User: The target is a PIN domain-containing protein from Virgisporangium: MIGYVLDAAAMLRYGSSVELGQLLFGAVETDTVVALPLISLAEAYRRASEEQVALLDTLCGQPAVDVLTPDADDALALGGIAASVGDLNRAHAVVEAMRQRAVLLTPDADALRLELPEGWPVVEL

The starting minibinder is: NKYIDFLKRVIELLKKILEKNGKLPAATMKSLIYDTSFALPDDGIKLLYLKSENFDDDSTLTKDEAIFFIDELDREYDAAKRRAQ

Predicted complex (target, then binder):
């Protein structure tokens, strides 16, 4: 069961946020999947320092972590949300959070909450 | 075993960061200890947590302090690997 989706900014907190480390441990304990939308992950790699690339590689190998590829059926939603939020990397995180009915983890909760249905669970890192 | 393999990857990452920078943020060590704790026995986890609590999240571990934690993780990895055989 996918319970959490990380956006690019949250992925880049891996290795510097004790809270994220605790969440990943808890996900393994509860058989909960932590999802990385592919386009958001690509943006995280684009922004990453050399050290952050190594941390992202390690995050991708974490046992609770799964990388989600976009579906052809999502093209219209991705484009529409991207037109509103300004980029595809944020759009992919929003689309996957809704498709998977998952909690969105982001350090930028205020910005992304506007693109989600009212009351959607968003946890600020 | 994917959990033991992940612990090894984390230990190797910590060694690389320490070798390059000569120090290690406490938050990095603490977060990765938490993240790998599913691969450790309960007694090992308690010792690592207790010792890591001596360091504020926003502090920086010296090289010797980081080596202490890495050596403890290495020891736990070796023990876990032997139990799996």

How does it sit?

Expert: All structures and outcomes here come from computation, not experiment. Two binder helices form the interface. On the first, Phe6 and Leu13 lie against the target's Thr58 and its neighbors, while Lys20 forms a salt bridge with the target's Glu50. On the second, Asp35 hydrogen-bonds to the target's Tyr14 and Gln62, and Phe38 rests on a nonpolar target patch of Phe25, Val28 and Pro63. This is our template until a design improves on it.

User: Would changing the binder's leucine 32 to methionine and phenylalanine 38 to leucine make binding weaker or stronger?

Expert: Much weaker, by prediction. In the template, Leu32 touches the target's Tyr14 and Phe38 covers the nonpolar patch. The variant has no reliable pose, so its contacts are unknown. Leucine may cover less of the patch than a ring does, but either change could be responsible.

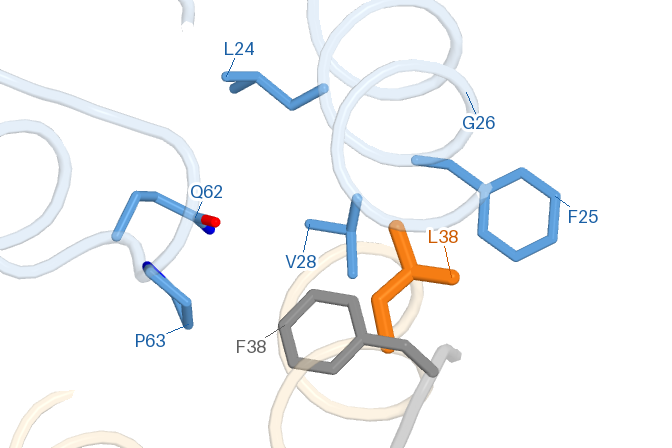
Phenylalanine 38 to leucine, with the old side chain gray, the new one orange, and target residues including Phe25, Val28 and Pro63 blue. These views use one predicted model apiece and draw its polar contacts as dashes; the text counts only contacts that most of the models share.

User: Good or bad for binding: valine 10 to aspartate with aspartate 57 to leucine?

Expert: Very bad, the prediction says, and no dependable pose emerges. The binder's Val10 only grazes the target's Thr58, and its loop residue Asp57 only grazes the target's Val18. Such faint contacts explain little, though a charge at position 10 might disturb the binder's own packing.

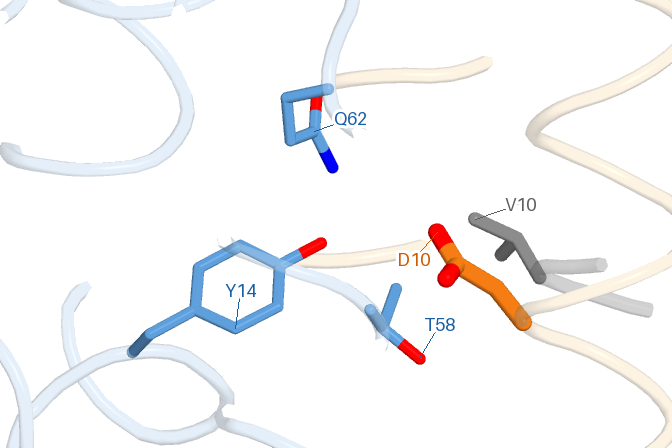
Valine 10 to aspartate, with target Tyr14, Thr58 and Gln62.

User: Does binding get worse or better with lysine 30 to arginine and aspartate 35 to glycine?

Expert: Worse, as modelled. Arg30 settles against the target's Val18, which lysine hardly reached, but Gly35 has no side chain to hydrogen-bond with the target's Tyr14 and Gln62. Losing those bonds probably outweighs the added packing, and glycine also tends to loosen a helix.

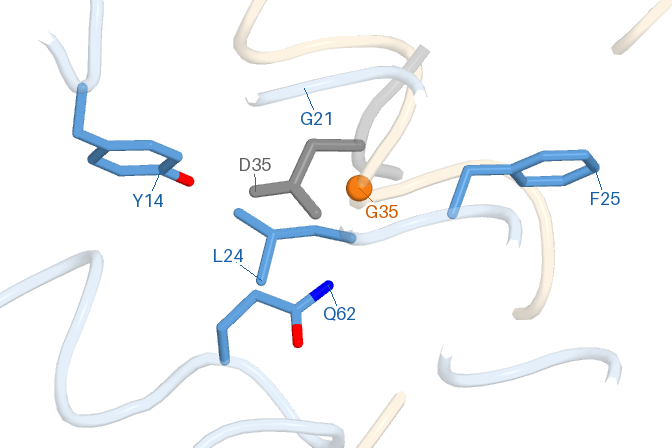
Aspartate 35 to glycine, with target Tyr14, Leu24 and Gln62.

User: Do arginine 9 to threonine and phenylalanine 38 to methionine cost us any binding?

Expert: Yes, a large loss is predicted, with no trustworthy pose. Threonine is probably too short for Arg9's hydrogen bond to the backbone of the target's Asp57. Methionine keeps position 38 nonpolar but lacks a flat ring to lay on the patch. The two effects cannot be separated.

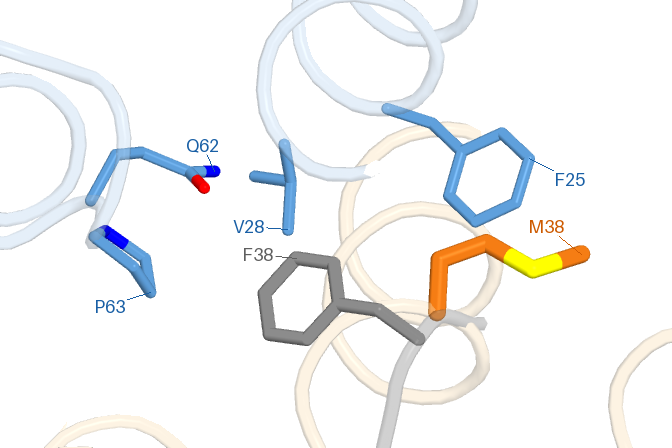
Phenylalanine 38 to methionine, with target Phe25, Val28 and Pro63.

User: Would arginine 9 to phenylalanine with leucine 13 to isoleucine bind weaker or stronger?

Expert: Far weaker, computationally, and the pose is unresolved. Phenylalanine cannot make Arg9's side-chain hydrogen bond. Leu13 fits against the target's Ala54, Leu55 and Thr58, and isoleucine, which branches closer to the backbone, may fit poorly despite its equal size.

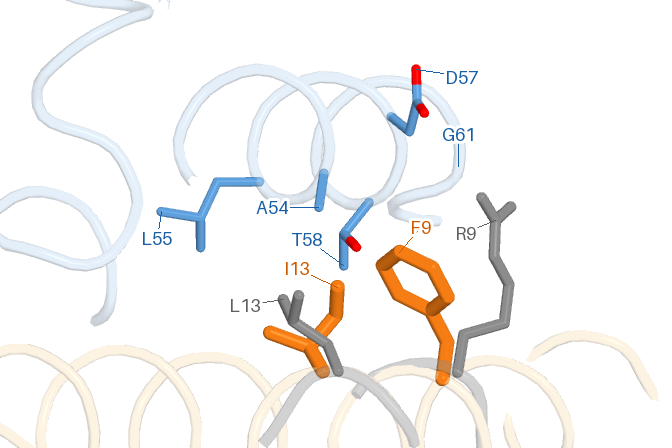
Arginine 9 to phenylalanine and leucine 13 to isoleucine, laid onto the template's pose beside target Ala54, Leu55, Asp57 and Thr58.

User: Serine 31 to methionine and leucine 32 to tyrosine: good or bad?

Expert: Predicted to be very bad, with no convincing placement on the target. Ser31 skims the target's loop from Gly15 to Ser17, and Leu32 meets its Tyr14. Both replacements are bulkier, so crowding is a plausible cause.

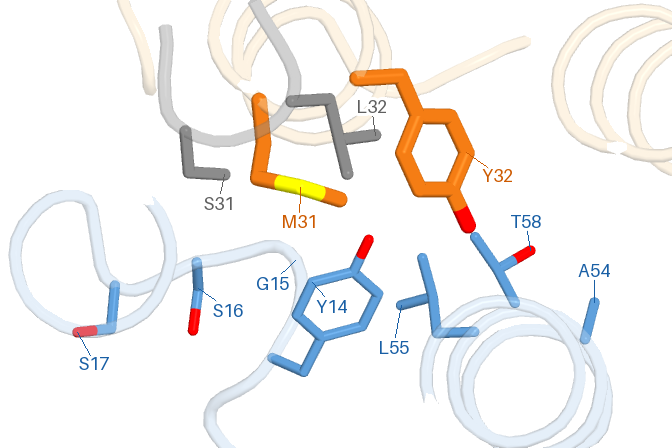
Serine 31 to methionine and leucine 32 to tyrosine, with target Tyr14, Gly15, Ser16 and Ser17.

User: Can you tell me whether glutamate 12 to aspartate with phenylalanine 38 to histidine makes binding worse or better?

Expert: Much worse, by prediction. Position 12 makes no lasting target contact in either form. His38 still touches the target's Phe25 and Val28, but trades Pro63 for Glu29. A smaller, polar ring probably suits this greasy patch less well, although the change at 12 could weaken the binder's helix.

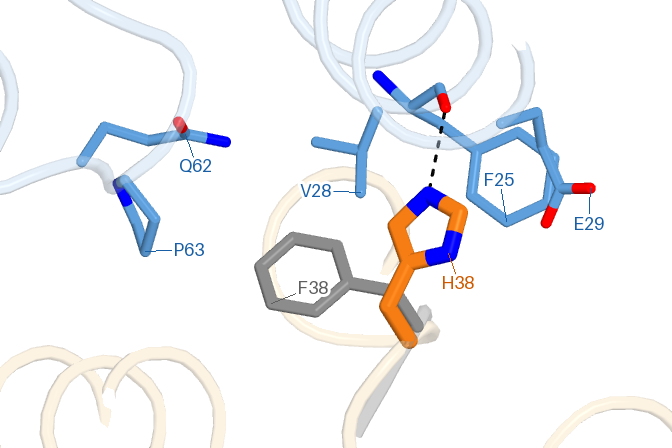
Phenylalanine 38 to histidine, with target Phe25, Val28, Glu29 and Pro63.

User: Is there a cost to leucine 13 to serine with serine 37 to leucine?

Expert: Yes, a heavy one in predicted binding. Ser13 keeps contact with the target's Ala54 and hydrogen-bonds to its Thr58, but no longer reaches its Leu55. Leu37 touches the target's Phe25, as serine did. A hydrogen bond seems a poor substitute for leucine's nonpolar bulk at 13.

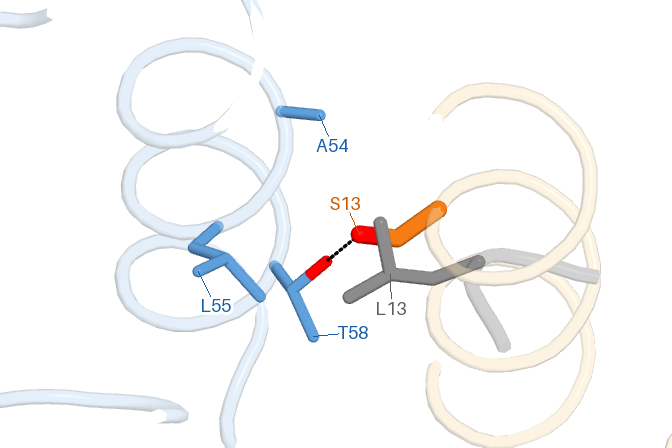
Leucine 13 to serine, with target Ala54, Leu55 and Thr58.

User: Would phenylalanine 6 to histidine with alanine 79 to glutamate bind weaker or stronger?

Expert: Stronger, as modelled, so this becomes the template, with both changes kept. His6 gives up contact with the target's Gly61 but stays against its Thr58, Gln62 and Pro63, and adds a hydrogen bond to its Tyr14. The gain comes even though the binder's Arg9 loses its hydrogen bond. Position 79 has no steady target contact, so histidine, which combines a ring with polar atoms, is the likelier contributor.

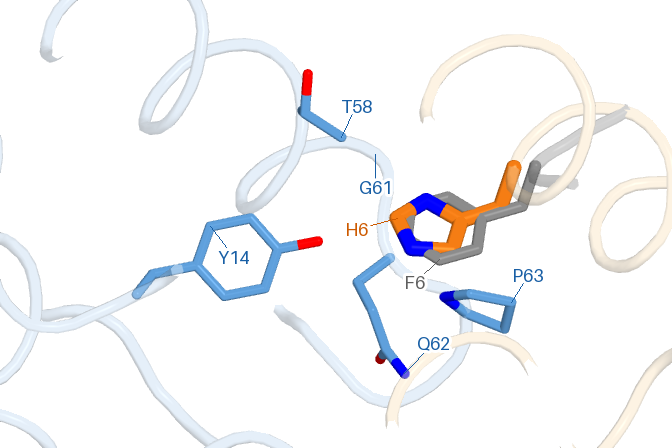
Phenylalanine 6 to histidine, with target Tyr14, Thr58, Gln62 and Pro63.

User: Good or bad: lysine 20 to glutamate with phenylalanine 38 to tryptophan?

Expert: Bad for predicted binding. The salt bridge to the target's Glu50 gives way to two negative charges close together. Trp38 touches the same target residues as phenylalanine, so repulsion is the simpler explanation, though tryptophan may contribute.

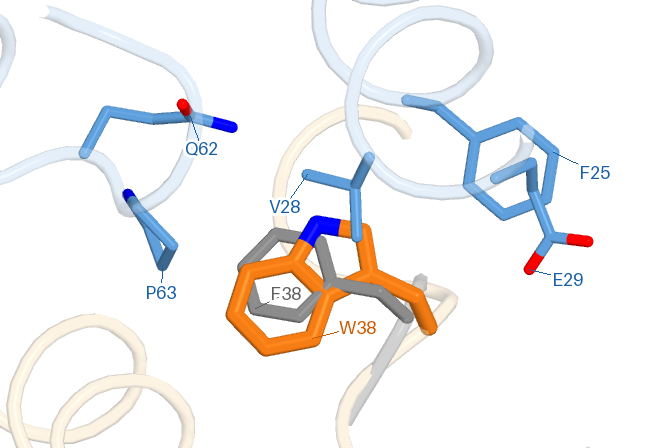
Phenylalanine 38 to tryptophan, with target Phe25, Val28 and Pro63.

User: Does binding get worse or better with lysine 30 to tyrosine and aspartate 35 to asparagine?

Expert: The prediction is far worse. Tyr30 lies against the target's Gly21 and Gln22, while Asn35 loses both of aspartate's hydrogen bonds and only brushes the target's Val28 and Pro63. The binder's His6 also loses its bond to the target's Tyr14, suggesting a shifted pose. As with glycine, removing the carboxylate at 35 may be the problem, but position 30 changes in both designs.

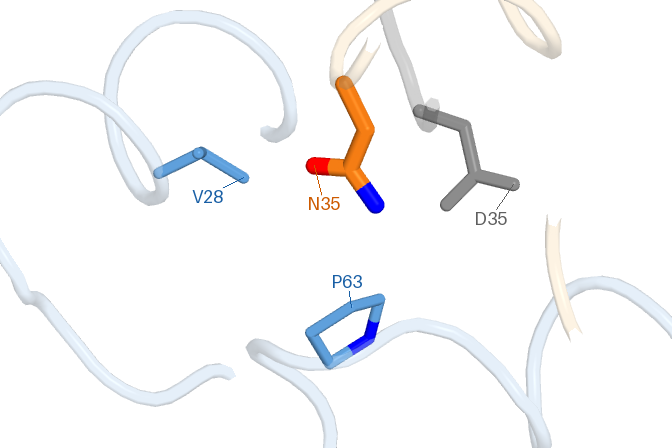
Aspartate 35 to asparagine, with the template laid onto the new pose beside target Val28 and Pro63.

User: Do tyrosine 34 to aspartate and aspartate 57 to glutamate cost anything?

Expert: Yes, predicted binding drops. Asp34 keeps tyrosine's hydrogen bond to the target's Gln22 but loses its packing on the target's Val18 and Gly21. The binder's Glu57 now reaches that valine, apparently without making up for the missing ring.

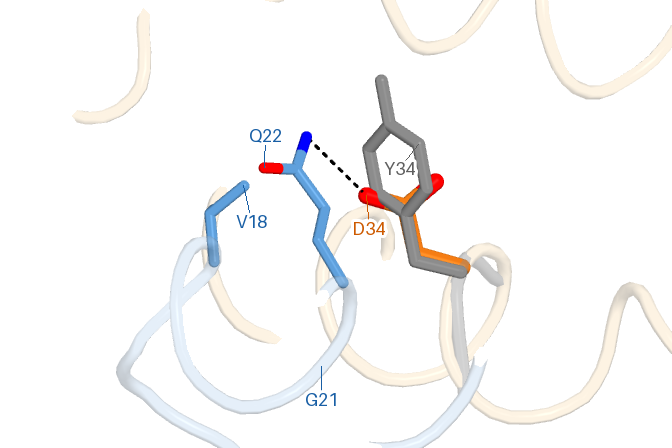
Tyrosine 34 to aspartate, with target Val18, Gly21 and Gln22.

User: Would serine 31 to alanine with isoleucine 45 to arginine bind weaker or stronger?

Expert: Stronger, by prediction, and both changes enter the template. Ala31 sits against the target's Gly15, whereas serine touched its Val18, which the binder's Lys30 now covers. Arg45 reaches from the third helix to the target's Phe25, where isoleucine made no steady contact. Alanine is small and favors helices, and arginine's long side chain can lie along an aromatic ring, so either could help.

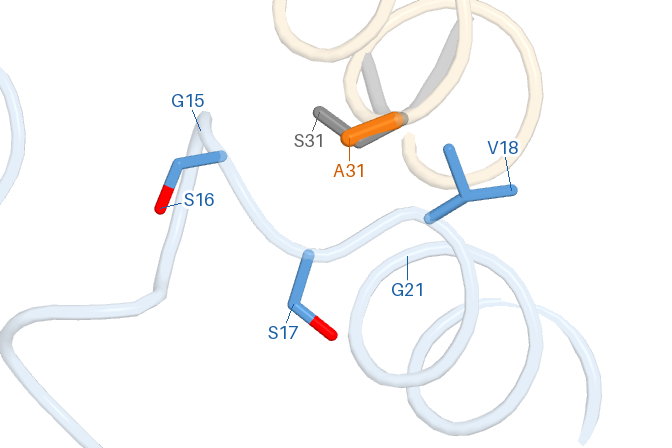
Serine 31 to alanine, with target Gly15, Ser16, Ser17 and Val18.

User: Histidine 6 to asparagine and leucine 13 to histidine: good or bad?

Expert: Very bad, computationally, with no reliable pose to inspect. Asparagine can hydrogen-bond but lacks the ring that His6 sets against the target's Thr58, Gln62 and Pro63. Histidine at 13 would bring a polar ring to the target's nonpolar Ala54 and Leu55. Both changes could hurt.

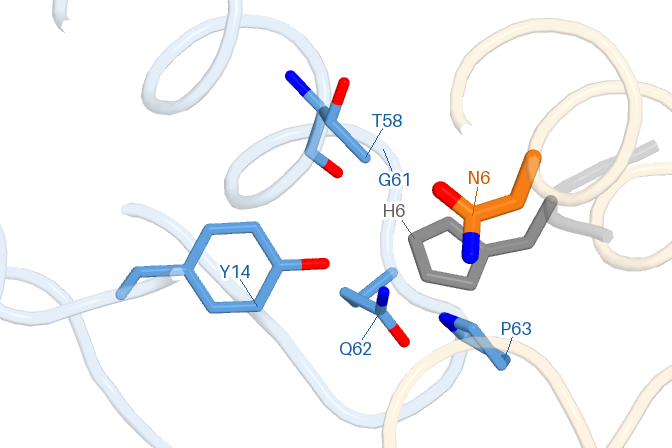
Histidine 6 to asparagine, with target Tyr14, Thr58, Gln62 and Pro63.

User: Is binding worse or better with leucine 13 to lysine and phenylalanine 38 to histidine?

Expert: Much worse, as modelled. Of leucine's target partners, Lys13 keeps only Ala54. His38 hydrogen-bonds to the target's Glu29 and still touches its Val28, but leaves its Phe25 and Pro63. The contacts of the binder's His6 with the target's Tyr14, and of Arg45 with its Phe25, also go. New polar bonds again seem unable to replace nonpolar packing.

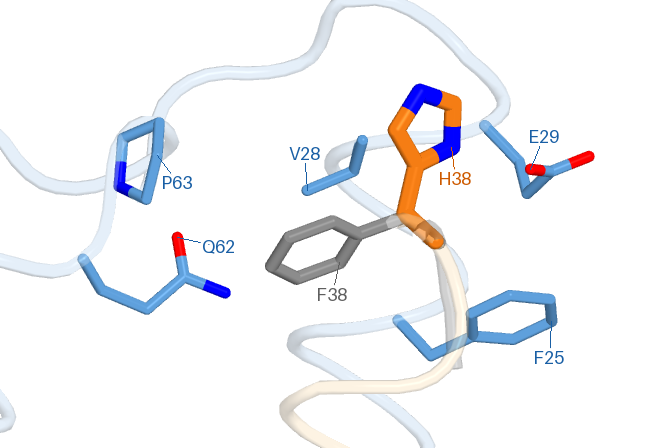
Phenylalanine 38 to histidine, with target Phe25, Val28, Glu29 and Pro63.

User: Do histidine 6 to aspartate and valine 10 to threonine cost us binding?

Expert: Yes, the predicted loss is large, and the pose is uncertain. Aspartate, like asparagine, removes the ring at 6. Val10 only brushes the target's Tyr14 and Thr58, but a more polar residue there might unsettle the binder itself.

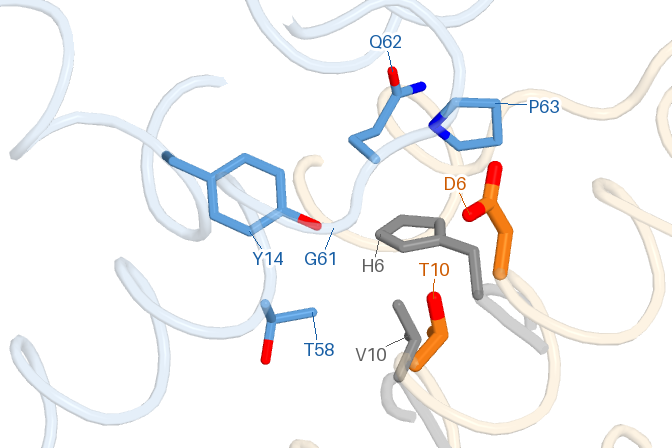
Histidine 6 to aspartate and valine 10 to threonine, laid onto the template's pose beside target Tyr14, Thr58, Gln62 and Pro63.

User: Which design is best overall?

Expert: The one carrying phenylalanine 6 to histidine, serine 31 to alanine, isoleucine 45 to arginine and alanine 79 to glutamate: NKYIDHLKRVIELLKKILEKNGKLPAATMKALIYDTSFALPDDGRKLLYLKSENFDDDSTLTKDEAIFFIDELDREYDEAKRRAQ

It is predicted to bind far better than the starting design, and its modelled interface is confident.

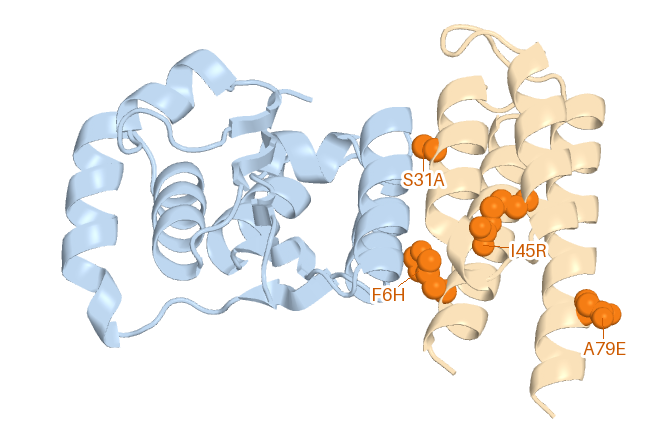
The whole final complex, with the target pale blue, the binder pale orange and the changed side chains as orange spheres.

User: What does this target want from a binder?

Expert: Changes come in pairs here, so each preference is an inference. The predictions favor nonpolar anchors on both main helices: Leu13 against the target's Ala54, Leu55 and Thr58, and Phe38 against its Phe25, Val28 and Pro63. Every design replacing either fares worse, even with a similar side chain.

Between them, the predictions favor His6 and Asp35 both hydrogen-bonding to the target's Tyr14, with the histidine ring also providing packing. Around the edges, they favor positive Lys20 opposite the target's Glu50, aromatic Tyr34 over its Val18 and Gly21, small Ala31 beside its Gly15, and long Arg45 reaching its Phe25.

They argue against polar residues at binder positions 10, 13 and 38, added bulk at 31 and 32, a negative charge at 20, and removing the carboxylate at 35 or the rings at 6 and 34.